# Reading an antibody interface on a Ferrovum HU protein

The starting design is an antibody Fv that sits against a helical stretch of an HU family DNA-binding protein from Ferrovum sp., and against the loop leading into it. All structures and effects described here come from computational prediction and may not reflect real binding.

Target: MNKTEFVATIAAKTGSSKLATAIIVDAVLDSITDTLASGQEVTFAGFGAFKAIPKPARNGRNPATGESIAIPATTAPKFVPSKGLKDAVAKKV

Starting design: VH: QVQLQESGPGLVKPSETLSLTCSVSGGSISDAILTWIRQPPGKGLEWVGYILDNVLAQYNPSLKSRITISVAPSKNHFSLELTSMTAADTAVYYCARTEYENDEKKEYWGQGTLVTVSS VL: DIVMTQSPVSLPVTPGEPASISCNSSQSLLRYDGKYLLDWYLQKPGQSPKLMIYLASNRAFGVPDRFSGSGSGTDFTLKISRVEAEDVGVYYCMQSVKVPYTFGPGTRVDIK

This is the structural model for those sequences.
């Protein structure tokens, strides 16, 4: 399901237009991105959390040549699902 | 093709309310971003605000509670009300309609109407 | 508010020669999907503004291919490969990434 299809689903659920729904969906995704880029987290209680995880610098290896390469420190986005979401996906009885 | 025309008073007294109407022909005001922009004489462009489907509206915070943008779907019009007018609000006021068709942005502007605030 | 600046303020051009206009924003105009929410407008003398370029590089309908937009982050450029007399007017950039949407101060393009 791509973004256009997802927007249509939300618009149908809410009775809103597709254009208005698309603007809000874009704003949600952009806000999560900006918040993580600032080093903060976004938490949706009962659904999960979006986190910015520090990754330390390390050395890697070029698999084609075997040569050592430096991998600089970075920050990676991560989604941590809640129990409710995990249970729903697992279809527990 | 889509055409827009602003209408309203050209002269407003200080402290009074400006009411402008934008008439849209050749296209619906539904599923389109309906925007007001103004330009003081000899100066640049200032975004006033927009409304979309009478449910999503954003206003320039510098104009705060003085703005109301509304739609009249039965007439295919949208409107701007700006209260407590001052000389700083003297400008050419434009209406615009923005739609997206196959991910292409299409935007149509009215010719603009000069509003002068004078005692 | 995102502050938009443009250079030059005035650009006299000779017909048939290229022209280049810069626009800078005080914050990145990047959206999560890699697109830049930067539009260019031309206001010809005595006329309303007309959308020329959207999303930094897409030409609007009916805009000649001598116009091109480029840039990323906070730095954007509008180029005219061969200026024609009908290209005179004031060019504005505008950001729509954050409310209030803001325009640059404009660049006046005139024939020498």
């Amino acid at each position: 399901m791509n973004k256009t299809e997802f927007v249509a689903t939300i618009a149908a659920k809410t009775g809103s237009s597709k254009l208005a729904t698309a603007i809000i969906v874009d704003a949600v995704l952009d806000s999560i991105t900006d918040t993580l880029a600032s080093g903060q987290e976004v938490t949706f209680a009962g659904f999960g959390a979006f986190k910015a995880i520090p990754k330390p610098a390390r050395n890697g290896r070029n698999p084609a040549t075997g040569e050592s390469i430096a991998i600089p420190a970075t920050t990676a986005p991560k989604f941590v699902p809640s129990k409710g979401l995990k249970d729903a996906v697992a279809k527990k009885v | 093709q889509v055409q827009l025309q602003e209408s309203g008073p050209g002269l407003v007294k200080p402290s009074e309310t400006l009411s402008l109407t934008c008439s849209v022909s050749g296209g619906s005001i539904s599923d389109a971003i309906l925007t007001w922009i103004r330009q003081p004489p000899g100066k640049g462009l200032e975004w006033v605000g927009y409304i979309l489907d009478n449910v999503l509206a954003q206003y320039n915070p510098s104009l705060k509670s003085r703005i109301t943008i509304s739609v009249a779907p039965s007439k295919n019009h949208f409107s701007l009300e700006l209260t407590s007018m001052t000389a700083a609000d003297t400008a050419v006021y434009y209406c615009a309609r923005t739609e997206y068709e196959n991910d292409e942005k299409k935007e149509y502007w009215g010719q603009g109407t000069l509003v002068t605030v004078s005692s | 508010d995102i502050v938009m600046t443009q250079s030059p303020v005035s650009l006299p051009v000779t017909p048939g020669e290229p022209a280049s206009i810069s626009c800078n924003s005080s914050q990145s105009l990047l959206r999560y999907d890699g697109k830049y929410l930067l539009d260019w407008y031309l206001q010809k003398p005595g006329q309303s503004p007309k959308l020329m370029i959207y999303l930094a590089s897409n030409r609007a309908f009916g805009v000649p291919d001598r116009f091109s937009g480029s840039g990323s982050g906070t730095d954007f450029t509008l180029k005219i490969s061969r200026v024609e007399a009908e290209d005179v007017g004031v060019y504005y950039c505008m950001q729509s990434v954050k409310v209030p949407y803001t325009f640059g101060p404009g660049t006046r393009v005139d024939i020498k």

Numbering is sequential along each chain, so it may differ from standard antibody schemes.

The heavy chain covers a mostly nonpolar patch. Heavy-chain L52 packs against target L19 and A20, L56 against target I23, and Y100 against target L19, while heavy-chain D53 hydrogen bonds to the target's loop residue S17.

The light chain meets a more acidic surface. Light-chain R31 forms a salt bridge with target D26. Light-chain Y32 lies against target D26, L29 and D30, hydrogen bonding to D26 and, through backbone, to D30.

## CDR-H1 and CDR-H2

For the mutant with heavy-chain D31L and L52Q, binding to the target probably deteriorates sharply. Originally D31 only grazes target S17 and L19, while L52 rests on L19 and A20. The mutant has no reliable predicted pose. A polar amide may be a poor replacement for leucine on that nonpolar patch, but the two substitutions cannot be separated here.

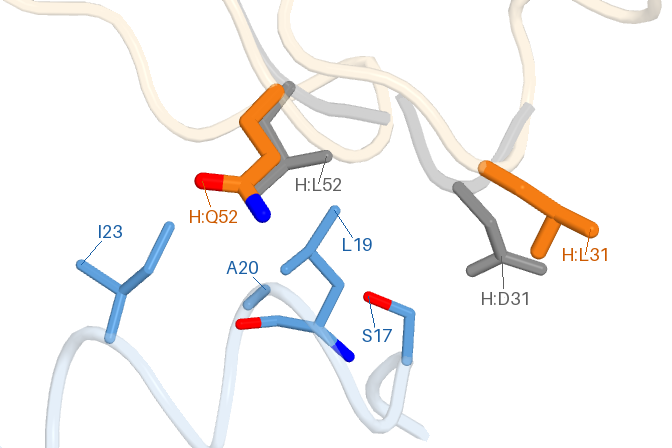
Heavy-chain L52Q and D31L laid onto the earlier pose near target S17, L19, A20 and I23, with old side chains in gray, new ones in orange and target residues in blue. Throughout, dashed lines are the polar contacts of just the one model drawn; only those that persist from model to model count as bonds in the text.

Carrying heavy-chain Y50K and D53Y, the complex appears much less stable than with the best design so far, still the starting one. Y50 has no consistent target contact, whereas D53 hydrogen bonds to target S17. The mutant cannot be placed with confidence. Trading a short hydrogen-bond acceptor for a bulky ring could be the cause, though the new lysine may also contribute.

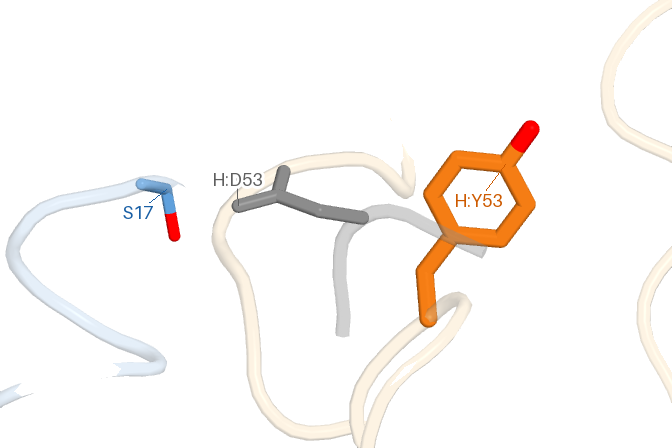
Heavy-chain D53Y with target S17.

Binding under heavy-chain I29V is predicted to be preserved. Neither residue makes lasting contact with the target, so trimming a methyl group from this CDR-H1 position seems to matter little. With no gain, the substitution is not kept.

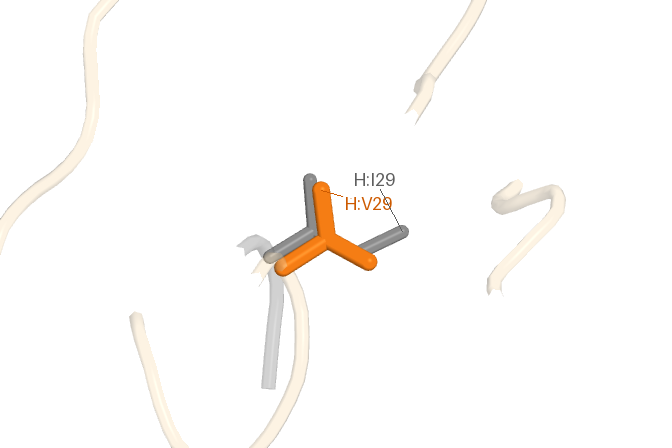
Heavy-chain I29V, with no target residue close enough to draw.

For heavy-chain L52F alone, binding probably weakens severely. The leucine's packing on target L19 and A20 gives way to an uncertain pose. Phenylalanine is hydrophobic too, so hydrophobicity is apparently not enough. I suspect that its rigid ring is too large for the space.

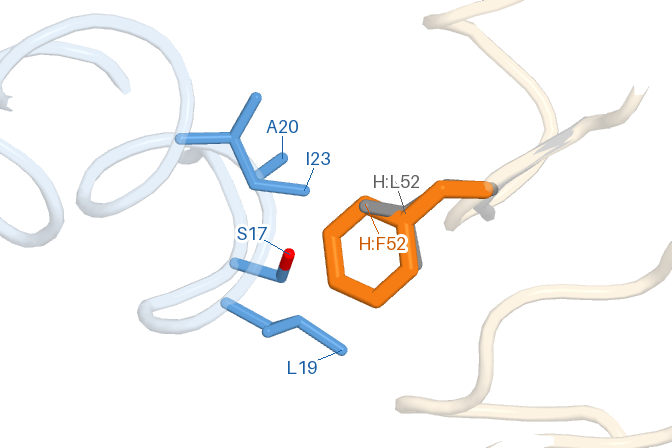
Heavy-chain L52F laid onto the earlier pose, with target S17, L19, A20 and I23.

## CDR-H2 and the light-chain loops

With heavy-chain D53N and light-chain K98W, the complex appears less stable than with the best design so far. Beforehand, D53 bonds to target S17 and K98 just reaches target D34. Afterwards, no dependable pose emerges. Asparagine keeps aspartate's size but loses its charge, and tryptophan removes a positive charge near an acidic residue. Either could be responsible.

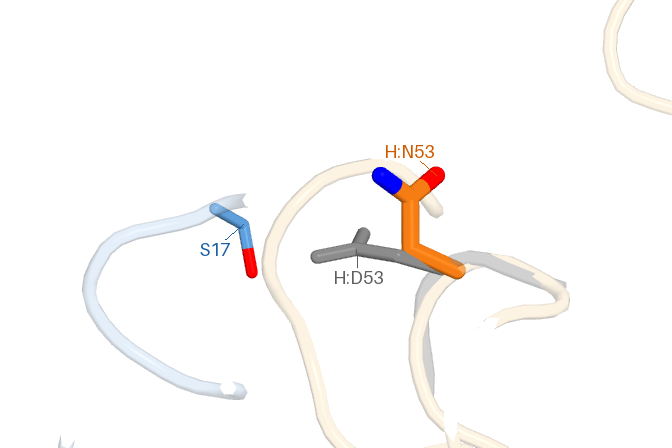
Heavy-chain D53N with target S17.

Binding under light-chain R31T is predicted to be heavily impaired. Arginine forms the salt bridge to target D26, and the threonine mutant has no well-defined placement. Since this is a single substitution, it points directly at position 31, where a short, neutral side chain presumably lacks both the reach and the charge required.

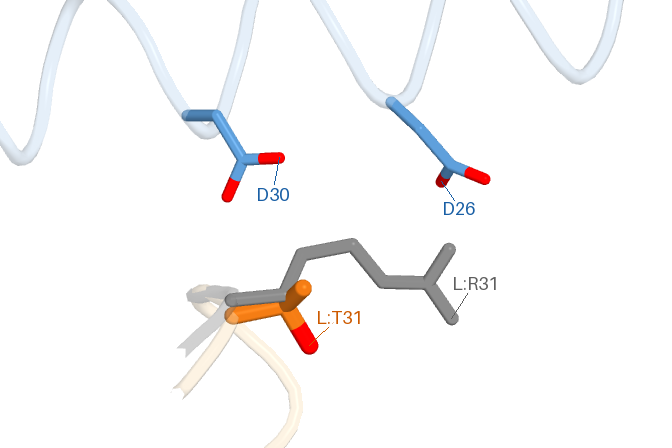
Light-chain R31T with target D26 and D30.

For heavy-chain Y50N together with light-chain L30E, binding probably stays about the same. Heavy-chain position 50 has no regular target contact with either side chain, and light-chain position 30 only brushes target D30 before and after. The glutamate may be too peripheral to suffer much repulsion. Neither substitution is retained, but the tolerance of Y50N makes D53Y the likelier culprit in the earlier pair, without clearing lysine at 50.

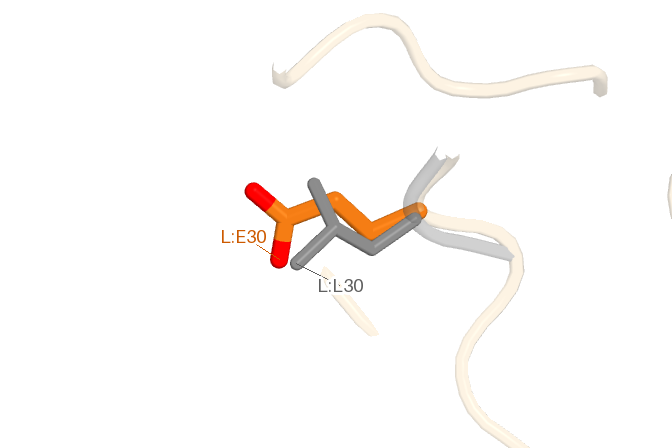
Light-chain L30E, with no target residue near enough to show.

Carrying heavy-chain L52G, the complex appears far less stable than with the best design so far. Glycine removes the side chain that covers target L19 and A20, may loosen the loop, and leaves no trustworthy pose. Taken with the phenylalanine mutant, this suggests the site wants a moderately sized nonpolar group.

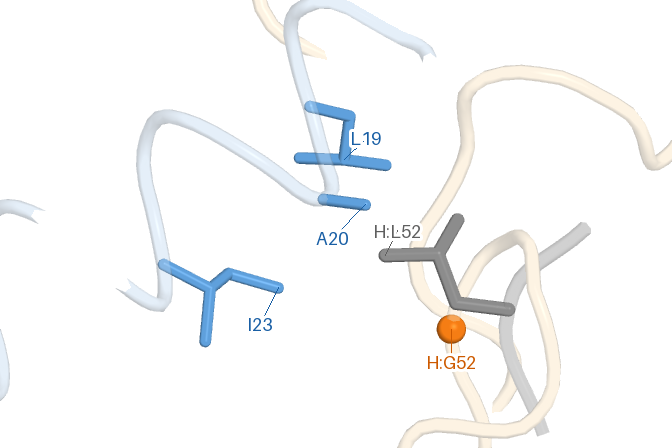
Heavy-chain L52G with target L19, A20 and I23.

Binding under light-chain Y32R is expected to be badly impaired. The tyrosine packs along target D26, L29 and D30 and hydrogen bonds to both aspartates, while the arginine mutant's position is unresolved. A positive charge might seem a natural match for this surface, but a flexible arginine probably cannot replace the ring's combination of broad packing and a precisely placed hydroxyl.

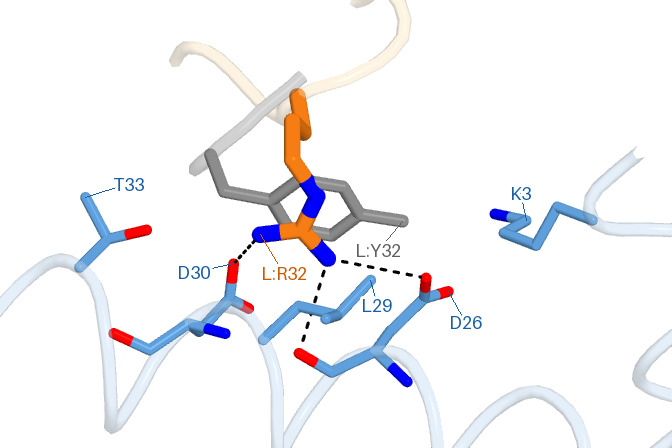
Light-chain Y32R with target K3, D26, L29, D30 and T33.

For heavy-chain L56M, binding probably persists unchanged. Leucine packs on target I23, and the longer methionine keeps that contact while also reaching I24. Both suit a nonpolar surface, yet the extra reach brings no clear predicted benefit, so leucine stays.

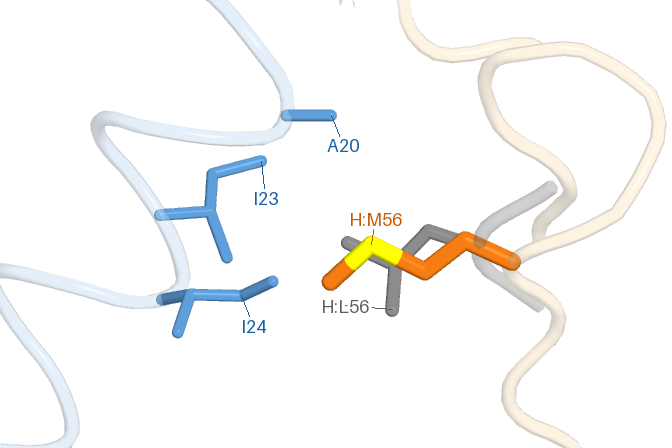
Heavy-chain L56M with target A20, I23 and I24.

## CDR-L1 and CDR-L3 beside the target's aspartates

With light-chain R31N, the complex appears much less stable than with the best design so far. Again the arginine that pairs with target D26 is gone, and again the pose is unreliable. Asparagine and threonine can both hydrogen bond, so polarity alone does not seem to stand in for a long, charged side chain.

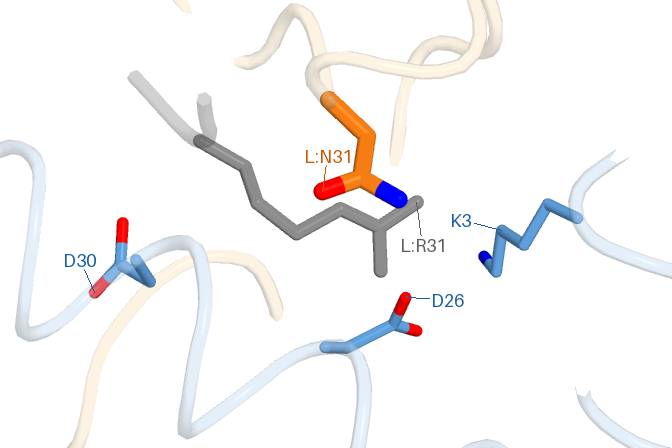
Light-chain R31N with target K3, D26 and D30.

Binding under light-chain K98R is predicted to be essentially preserved. Lysine makes only marginal contact with target D34, whereas arginine forms a salt bridge with it. The contacts do not explain the lack of gain, though the net charge is unchanged. This substitution is left behind too, and the starting design remains the best design so far.

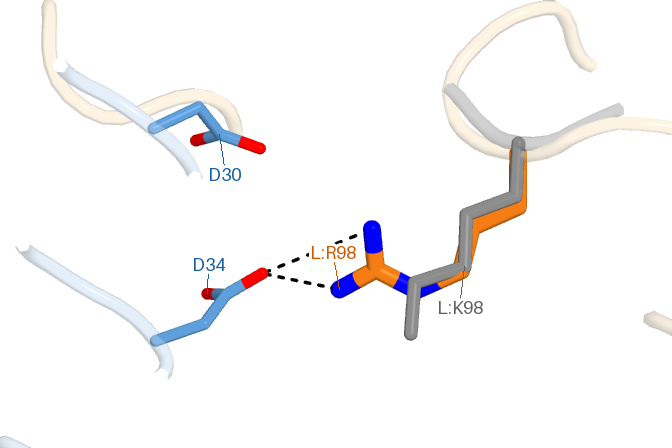
Light-chain K98R with target D30 and D34.

## Loops at either end of the interface

For heavy-chain D31N combined with heavy-chain V55E, binding probably improves. Where aspartate only skims target S17 and L19, asparagine packs on S17 and hydrogen bonds to the L19 backbone. Position 55 has no stable target contact as either valine or glutamate. Nearby, heavy-chain L52 shifts from target L19 toward I23, and heavy-chain L56 loses its contact with I23.

The new hydrogen bond is a tempting explanation, and leucine at 31 could not have made it with its side chain, but neither substitution is tested alone. Both carry forward in the new best design so far.

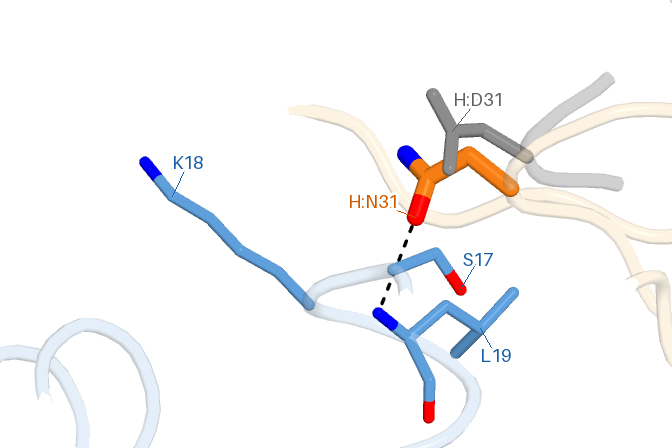
Heavy-chain D31N with target S17, K18 and L19.

Carrying light-chain V97K as well, the complex appears more stable than with the best design so far. Valine is barely in contact with target D30, while lysine forms salt bridges with both D30 and D34. Light-chain R31 also gains packing on target D30, and light-chain Y32 on target T33.

These aspartates lie about a helical turn apart, so one lysine can sit between them. Unlike K98R, this substitution adds a positive charge, which may be why it helps. It is kept.

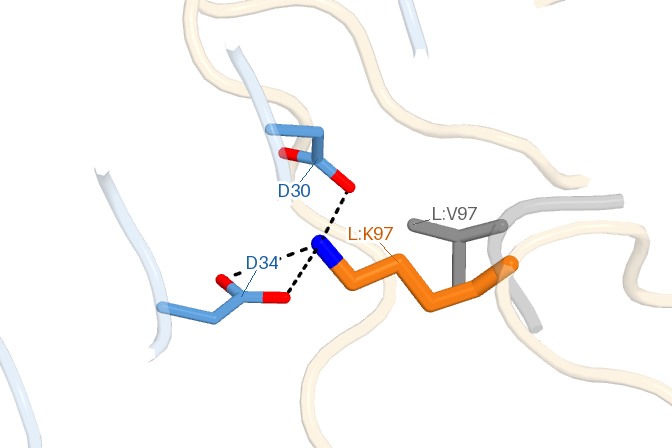
Light-chain V97K with target D30 and D34.

Binding under heavy-chain L52V, added to that design, is predicted to be improved. Leucine is by now packing on target A20 and I23, and valine packs on L19 and A20 instead. Heavy-chain D53 gains packing on target S17, and heavy-chain E55 now rests on S16 and hydrogen bonds to the S17 backbone. In exchange, heavy-chain N31 loses its contacts with target S17 and L19, and heavy-chain L56 loses one with I24.

My reading is that valine still covers the patch, which glycine cannot, while being compact enough to let CDR-H2 settle against the target loop. It is retained, although its benefit is seen only alongside the substitutions already kept.

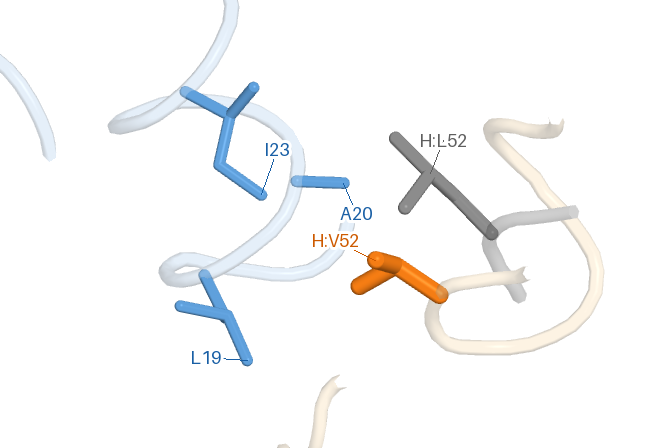
Heavy-chain L52V with target L19, A20 and I23.

## What the predictions favor

The best design overall carries heavy-chain D31N, L52V and V55E plus light-chain V97K. Its predicted binding is far better than that of the starting design, and its modelled interface is moderately confident.

Final design: VH: QVQLQESGPGLVKPSETLSLTCSVSGGSISNAILTWIRQPPGKGLEWVGYIVDNELAQYNPSLKSRITISVAPSKNHFSLELTSMTAADTAVYYCARTEYENDEKKEYWGQGTLVTVSS VL: DIVMTQSPVSLPVTPGEPASISCNSSQSLLRYDGKYLLDWYLQKPGQSPKLMIYLASNRAFGVPDRFSGSGSGTDFTLKISRVEAEDVGVYYCMQSKKVPYTFGPGTRVDIK

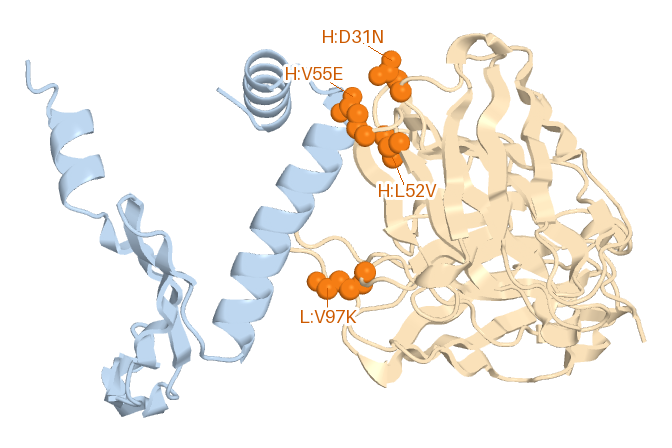
The whole final complex, with the target in pale blue, the binder in pale orange and side chains that differ from the start as orange spheres.

On the target's L19, A20 and I23 patch, the predictions favor aliphatic side chains: a compact valine at heavy-chain 52, leucine or methionine at 56, and I33, which packs on target I23 in the final model. The target's S16 and S17 loop is met by the hydrogen-bond acceptors of heavy-chain D53 and E55, although neither is tested in isolation.

On the acidic face, they favor light-chain R31 for target D26 and light-chain K97 for target D30 and D34. Light-chain Y32 supplies an aromatic ring across target D26, L29 and D30, and in the final model it also hydrogen bonds to target K3.

The predictions argue against phenylalanine or glycine at heavy-chain 52, short neutral residues at light-chain 31 and arginine at light-chain 32. Glutamine at heavy-chain 52 and replacements for heavy-chain D53 are also suspect, though they are seen only in pairs. An extra contact at heavy-chain 56 or light-chain 98 is not enough by itself to improve predicted binding.